# Fitting a helical minibinder to a PIN-domain protein

A phenylalanine on a strand was the most distinctive residue of the site, an aromatic ring beside helices bearing aliphatic and basic side chains. The target was a predicted nucleic acid-binding protein with a PIN domain, from Lachnospiraceae, and the binder was a 63-residue chain with two helices. All structures were computed, and every verdict on binding was a prediction from a modelled interface rather than a measurement.

Target sequence: MLLVIDTNIIVNAIKSSNPNSKSVQLLRDVMLGKHTMCISGAIMDEYEDVLHRPELGLNPVLVDRFLAVIRIQGFQIDPLPTSQTLVEMNDEDDRAFFDVAKCLNVKLVTRNYKDYPVHELITLIDELY

Starting binder: MSRLSRSSRRRVRRALRRNRRRLDRFRERAREPVERAFEEGGEEALARVFAIVDDFAEEDLAV

A model of the two together, with the target as the first chain:
């Protein structure tokens, strides 16, 4: 299925050594072609920025390989941003994820609802796995 | 509410066809090593997964 995937899920999938982690299962299904990650230039910029943060301790070579895979295999679309006055975000960096999910009418997978507006497309990873 | 544009619908259809072809190729050649690496877990296993997937993506583009 086509999905927009929150950065925190990617962080957890790369950091986890637990094959039963739901984030790891989601990443496996993306790599096997069962799901397609929907991306934009803004989403890829956010992944690039967050995944390289030193406090996360992720291997930068591994991060760069992941990003290269997604740039090739992901479905890229670049929608106009939703209005900041009509759609409030707790963190404006999350707007890009919401914009792609809304534009394509696809699920935005996250670990909790509080990062996003109340919307039927916002989906907890626990609801998928 | 918002609907996909004509160009966006074509892009979605292309992505789905590309994924179907990729999945078919994985059945016989790479799926087992990828699944085994995820069961093993860890950083080196993920690096192998990304390398495997990248190699098949290049073959798909080359064809």
């Amino acid at each position: 299925m086509l999905l927009v995937i929150d950065t925190n899920i990617i962080v957890n999938a790369i950091k986890s050594s637990n094959p039963n982690s739901k984030s790891v299962q989601l990443l496996r299904d993306v790599m096997l072609g069962k799901h397609t990650m929907c991306i934009s230039g803004a989403i890829m910029d956010e992944y690039e920025d967050v995944l390289h943060r030193p406090e996360l301790g992720l291997n930068p070579v591994l991060v760069d390989r992941f990003l290269a895979v997604i740039r090739i295999q992901g479905f890229q679309i670049d929608p106009l941003p939703t209005s900041q006055t009509l759609v409030e975000m707790n963190d404006e960096d999350d707007r890009a994820f919401f914009d792609v999910a809304k534009c394509l009418n696809v699920k935005l997978v996250t670990r909790n609802y509080k990062d996003y507006p109340v919307h039927e497309l916002i989906t907890l990873i626990d609801e998928l796995y | 509410m918002s609907r996909l544009s004509r160009s966006s619908r074509r892009r979605v259809r292309r992505a789905l066809r590309r994924n179907r072809r990729r999945l078919d190729r994985f059945r016989e050649r790479a799926r087992e090593p990828v699944e085994r690496a995820f069961e093993e877990g860890g950083e080196e296993a993920l690096a192998r997964v990304f390398a495997i997937v990248d190699d098949f993506a290049e073959e798909d583009l080359a064809v």

Each round edited the best binder so far, called the parent sequence. Residues below belong to the binder unless identified as the target's.

## 1. Positions 15 and 46

The first round evaluated A to I at position 15 and L to I at position 46, and the result was predicted to bind more loosely than the parent sequence. Each helix received a β-branched side chain, generally less suited to helices. Neither design had a reliable placement on the target, so contacts offered no explanation. Both edits were dropped.

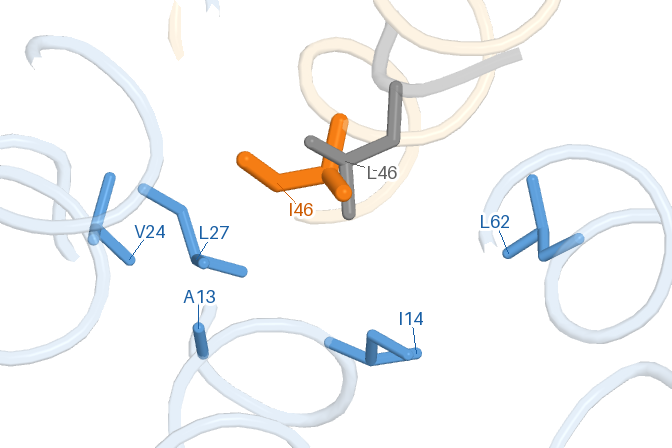
L to I at position 46, old side chain gray and new orange, with target A13, I14, V24, L27 and L62 in blue. These views use one predicted model apiece and draw its polar contacts as dashes; the text follows the consensus of the predictions, so the two can differ.

## 2. Position 54

Changing D to Q at position 54 seemed to help predicted binding. The binder now took up a definite position, with Q54 in the second helix resting against target V69. Glutamine is longer, neutral and more comfortable in a helix than aspartate, any of which may have helped beside a nonpolar residue. The edit was kept.

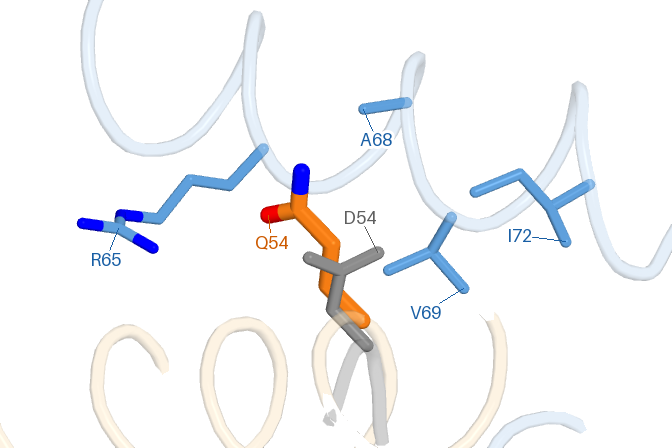
D to Q at position 54, with target R65, A68, V69 and I72.

## 3. Positions 12 and 27

The variant with V to T at position 12 and R to V at position 27, set against the parent sequence, was a stronger predicted binder. In the first helix, T12 lay against target F75 as valine had. R27 had lacked a stable partner, whereas V27 met target L32 and G33.

Nearby, N19 reached target F75, R20 hydrogen-bonded to the backbone of target G33, and F26 met target Q73 as A57 left it. A compact nonpolar residue at 27 may have let the helix settle closer, but neither edit was tested alone. Both were carried forward.

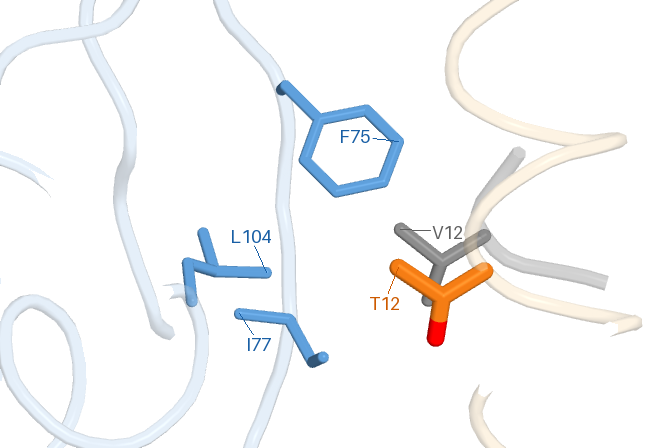
V to T at position 12, with target F75, I77 and L104.

## 4. Positions 15, 34 and 49

Under evaluation were A to M at position 15, V to L at position 34 and V to F at position 49, and predicted binding became far looser. A15, V34 and V49 had rested on target F75, L32 and M31, respectively, but the variant could not be placed with confidence. Every replacement was larger, suggesting crowding at one or more sites. All were discarded.

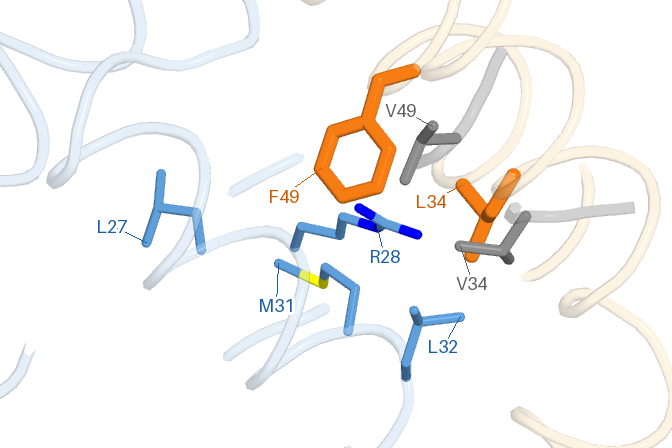
V to L at position 34 and V to F at position 49, with target L27, R28, M31 and L32.

## 5. Position 51

Changing A to E at position 51 seemed to hurt predicted binding. Alanine in the second helix had only grazed target R65, and glutamate formed a salt bridge with it. However, F26 lost its packing against target Q73, as did E43 against target L62. Those losses may have outweighed the new ion pair, and the parent sequence stood.

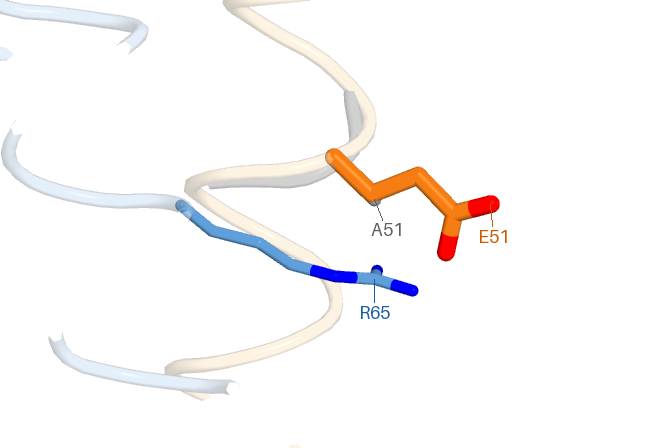
A to E at position 51, with target R65.

## 6. Positions 1, 35 and 38

The variant with M to V at position 1, E to H at position 35 and F to L at position 38 was a far weaker predicted binder than the parent sequence. M1 had merely brushed target N105. In the first helix, E35 had paired with target R28 and leaned on target L32, while F38 had covered target L27, R28 and M31. No dependable binding arrangement remained, plausibly through loss of the charge, the ring or both. None of the edits was kept.

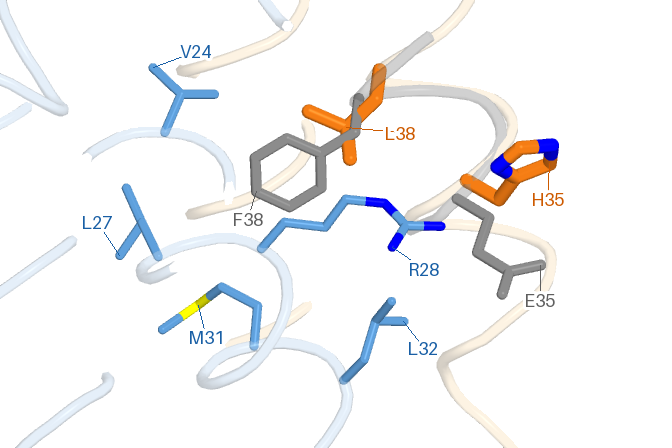
F to L at position 38 and E to H at position 35, laid onto the earlier pose, with target V24, L27, R28, M31 and L32.

## 7. Position 35

It was E to R at position 35 that was evaluated next, and the result was predicted to bind far more loosely. Glutamate had formed a salt bridge with target R28 and touched target L32, while the arginine variant had no reliable placement. Repulsion between two positive side chains was a likely cause. E35 stayed.

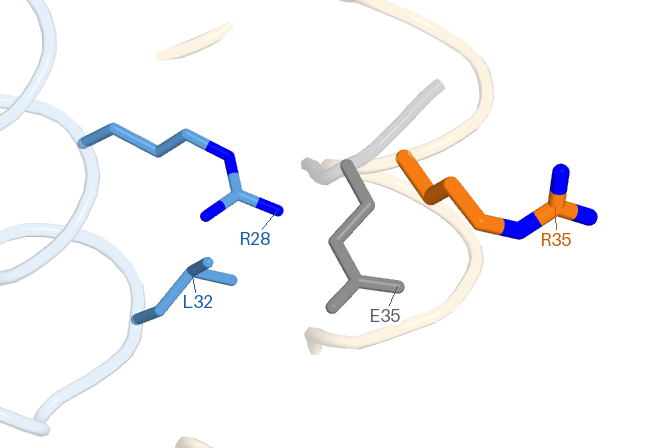
E to R at position 35, laid onto the earlier pose, with target R28 and L32.

## 8. Positions 23, 47 and 51

Together, L to I at position 23, A to L at position 47 and A to E at position 51 seemed to help predicted binding. L23 had pressed on target Q73, whereas I23 only skimmed target G33, T36 and Q73. A47 had grazed target L62 and R65, and the larger L47 nestled against target V61 and L62. E51 now both packed and paired with target R65.

Elsewhere, L46 gained target L27 and Q54 hydrogen-bonded to target R65, while L61 left target I72. Since E51 alone had been unfavorable, its companions evidently mattered, perhaps through added nonpolar packing at 47. All three edits were kept.

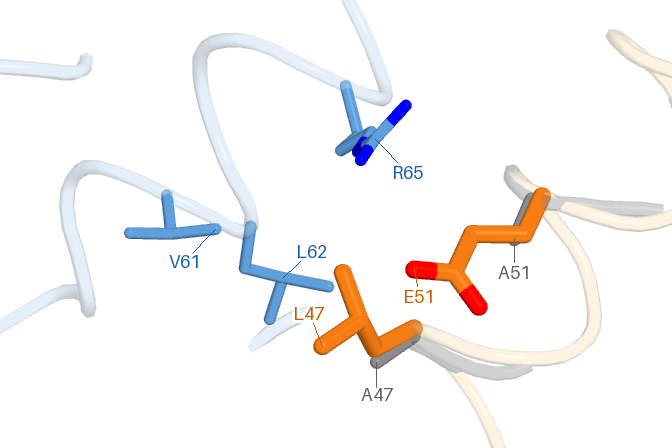
A to L at position 47 and A to E at position 51, with target V61, L62 and R65.

## 9. Position 19

The variant with N to T at position 19, set against the parent sequence, was a weaker predicted binder. Asparagine in the first helix had lain against target F75, but threonine made only glancing contact with target Q73 and F75. The flat amide may have fitted the ring better. Although L61 regained target I72, the edit was dropped.

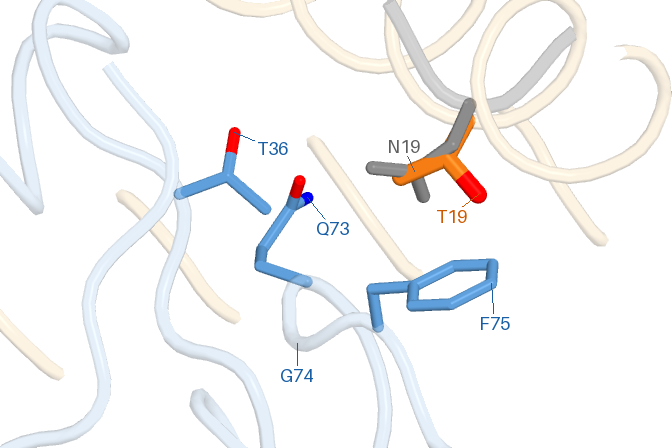
N to T at position 19, with target T36, Q73, G74 and F75.

## 10. Positions 31, 43 and 51

This round evaluated R to P at position 31, E to M at position 43 and E to Q at position 51, and predicted binding was far looser. R31 had rested on target L32, E43 had hydrogen-bonded to target N59, and E51 had paired with target R65. The variant's placement was uncertain. Proline could have distorted the first helix, and either lost carboxylate could have contributed. All three edits were rejected.

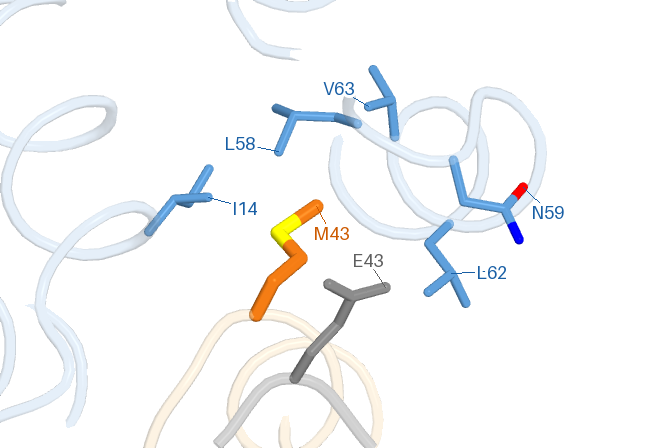
E to M at position 43, with target I14, L58, N59, L62 and V63.

## 11. Position 26

Changing F to Y at position 26 seemed to help predicted binding. Phenylalanine in the first helix had simply leaned on target Q73, whereas tyrosine hydrogen-bonded to it, and L61 recovered target I72. The added hydroxyl probably gave the target's amide a polar partner without sacrificing the ring. Y26 was carried forward.

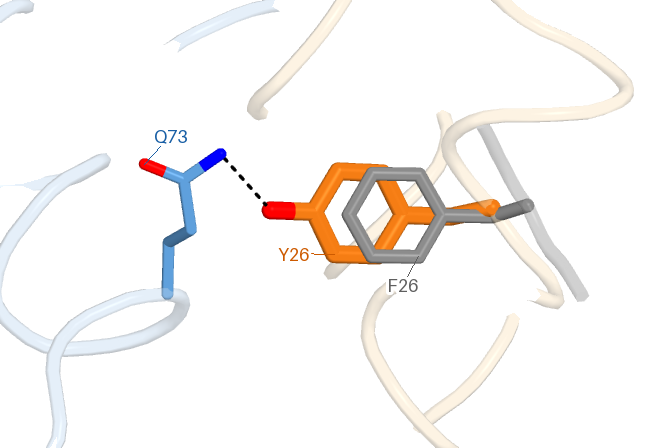
F to Y at position 26, with target Q73.

## 12. Position 6

The variant with R to S at position 6 was predicted to bind about as well as the parent sequence. Neither side chain, early in the first helix, made lasting contact with the target, which probably explained the indifference. R6 remained.

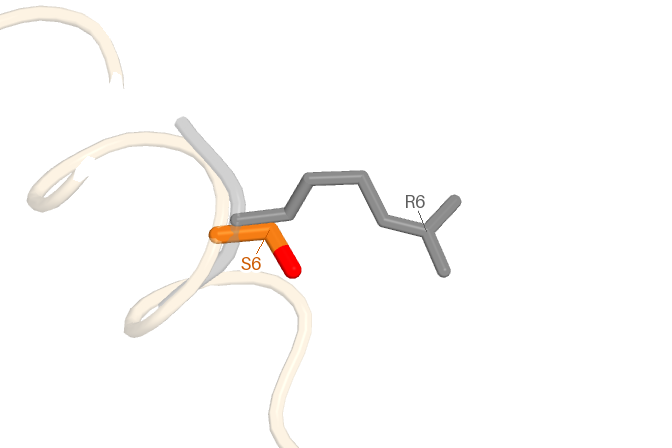
R to S at position 6, with no target residue near enough to draw.

## 13. Position 3

It was R to K at position 3 that was evaluated, and predicted binding was about as tight as before. The exchange preserved a positive charge in a loop where neither residue consistently engaged the target. It was not adopted.

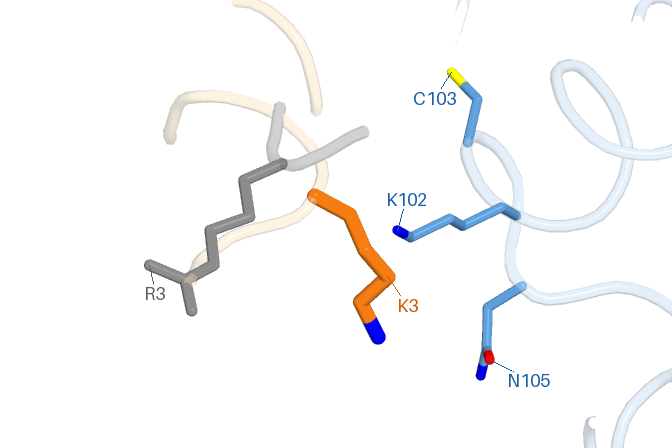
R to K at position 3, with target K102, C103 and N105.

## 14. Positions 10 and 30

Combining R to E at position 10 with A to M at position 30 seemed to help predicted binding. Neither first-helix position had held a steady contact. E10 still had none, while M30 lightly touched target M31 and Q73. Such faint contact did not clearly explain the gain, and the altered charge could also have contributed. Both edits were kept.

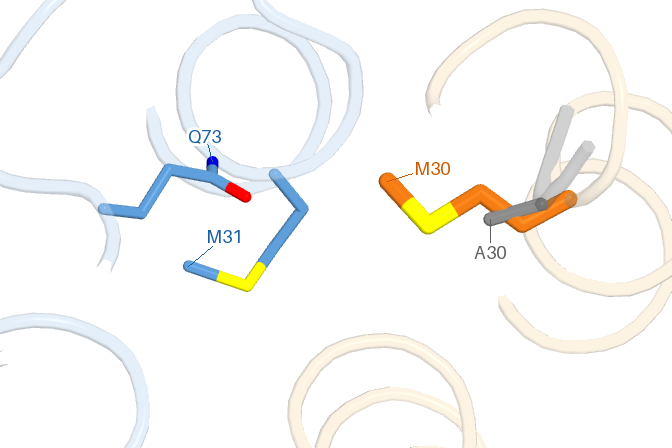
A to M at position 30, with target M31 and Q73.

## 15. Position 43

The variant with E to G at position 43 was a weaker predicted binder than the parent sequence. Glutamate had hydrogen-bonded to target N59 and packed against target N59 and L62, and glycine did neither. F38 also lost target L27 and M31, and L46 lost target L27. Removing the side chain and adding flexibility may have unsettled this end of the second helix. E43 was retained.

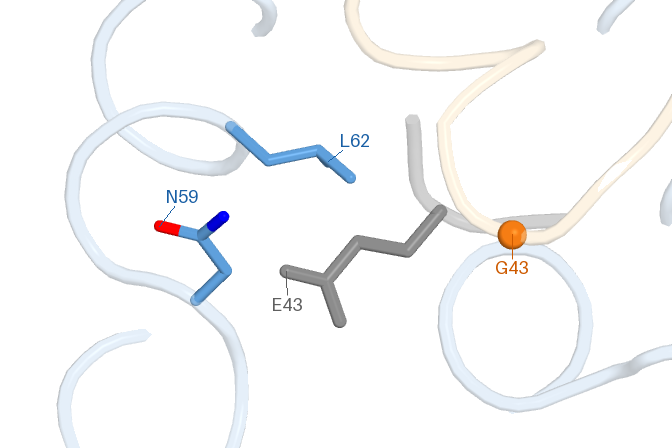
E to G at position 43, with target N59 and L62.

## 16. Positions 31 and 38

Under evaluation were R to G at position 31 and F to W at position 38, and predicted binding became far looser. G31 scarcely reached target L32, where arginine had packed. W38 kept phenylalanine's contacts with target V24, L27 and R28 but lost target M31, while L46 left target I14 and L27. The larger ring may have wedged the surfaces apart, or glycine may have weakened the first helix. Neither edit was kept.

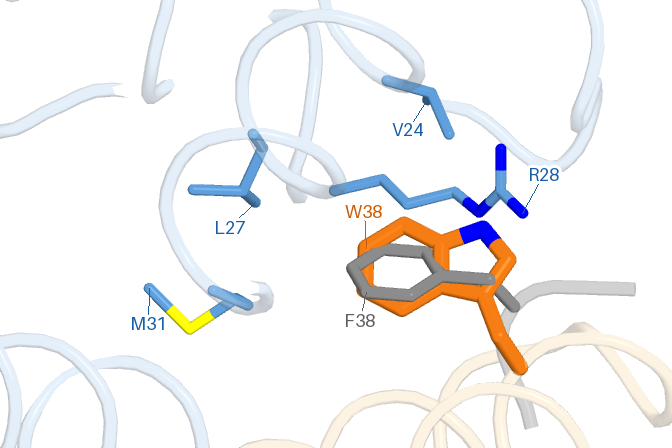
F to W at position 38, with target V24, L27, R28 and M31.

## What the target asked of a binder

The best design emerged in round 14 and was predicted to bind far better than the start, with a confidently modelled interface. Its new residues were E10, T12, I23, Y26, V27, M30, L47, E51 and Q54.

Final binder: MSRLSRSSRERTRRALRRNRRRIDRYVERMREPVERAFEEGGEEALLRVFEIVQDFAEEDLAV

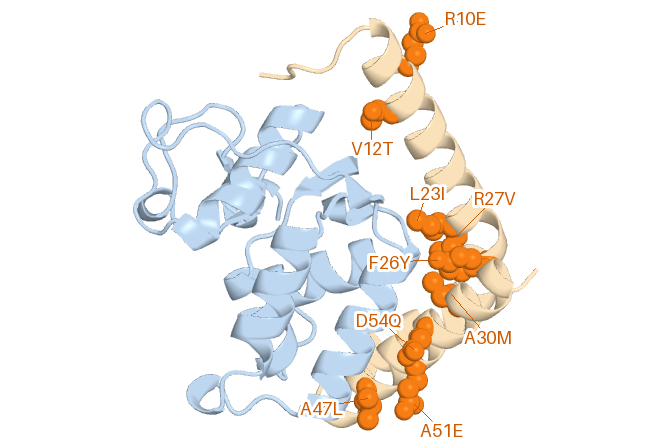
The final complex, target pale blue and binder pale orange, with side chains that differ from the start as orange spheres.

The predictions favored a closely fitted nonpolar core. F38, L46, V49, F50 and V53 covered the patch around target L27 and M31, while L47 met target L62. Compact V27 and V34 joined the long side chain of R31 on target L32. Around target F75 lay T12, A15, L16 and N19, with asparagine preferred to threonine at 19.

Single edits gave the clearest polar preferences: tyrosine at 26 for target Q73, glutamate at 43 for target N59, and glutamine at 54 near target R65 and V69. Glutamate was also favored at 35, although its salt bridge to target R28 was absent from the final model. E51 paired with target R65, but featured in an improvement only alongside I23 and L47.

The predictions argued against arginine at 35 and glycine at 43. With less certainty, because the edits came in groups, they also disfavored helix breakers at 31, leucine or tryptophan at 38, and extra bulk at 15, 34 and 49.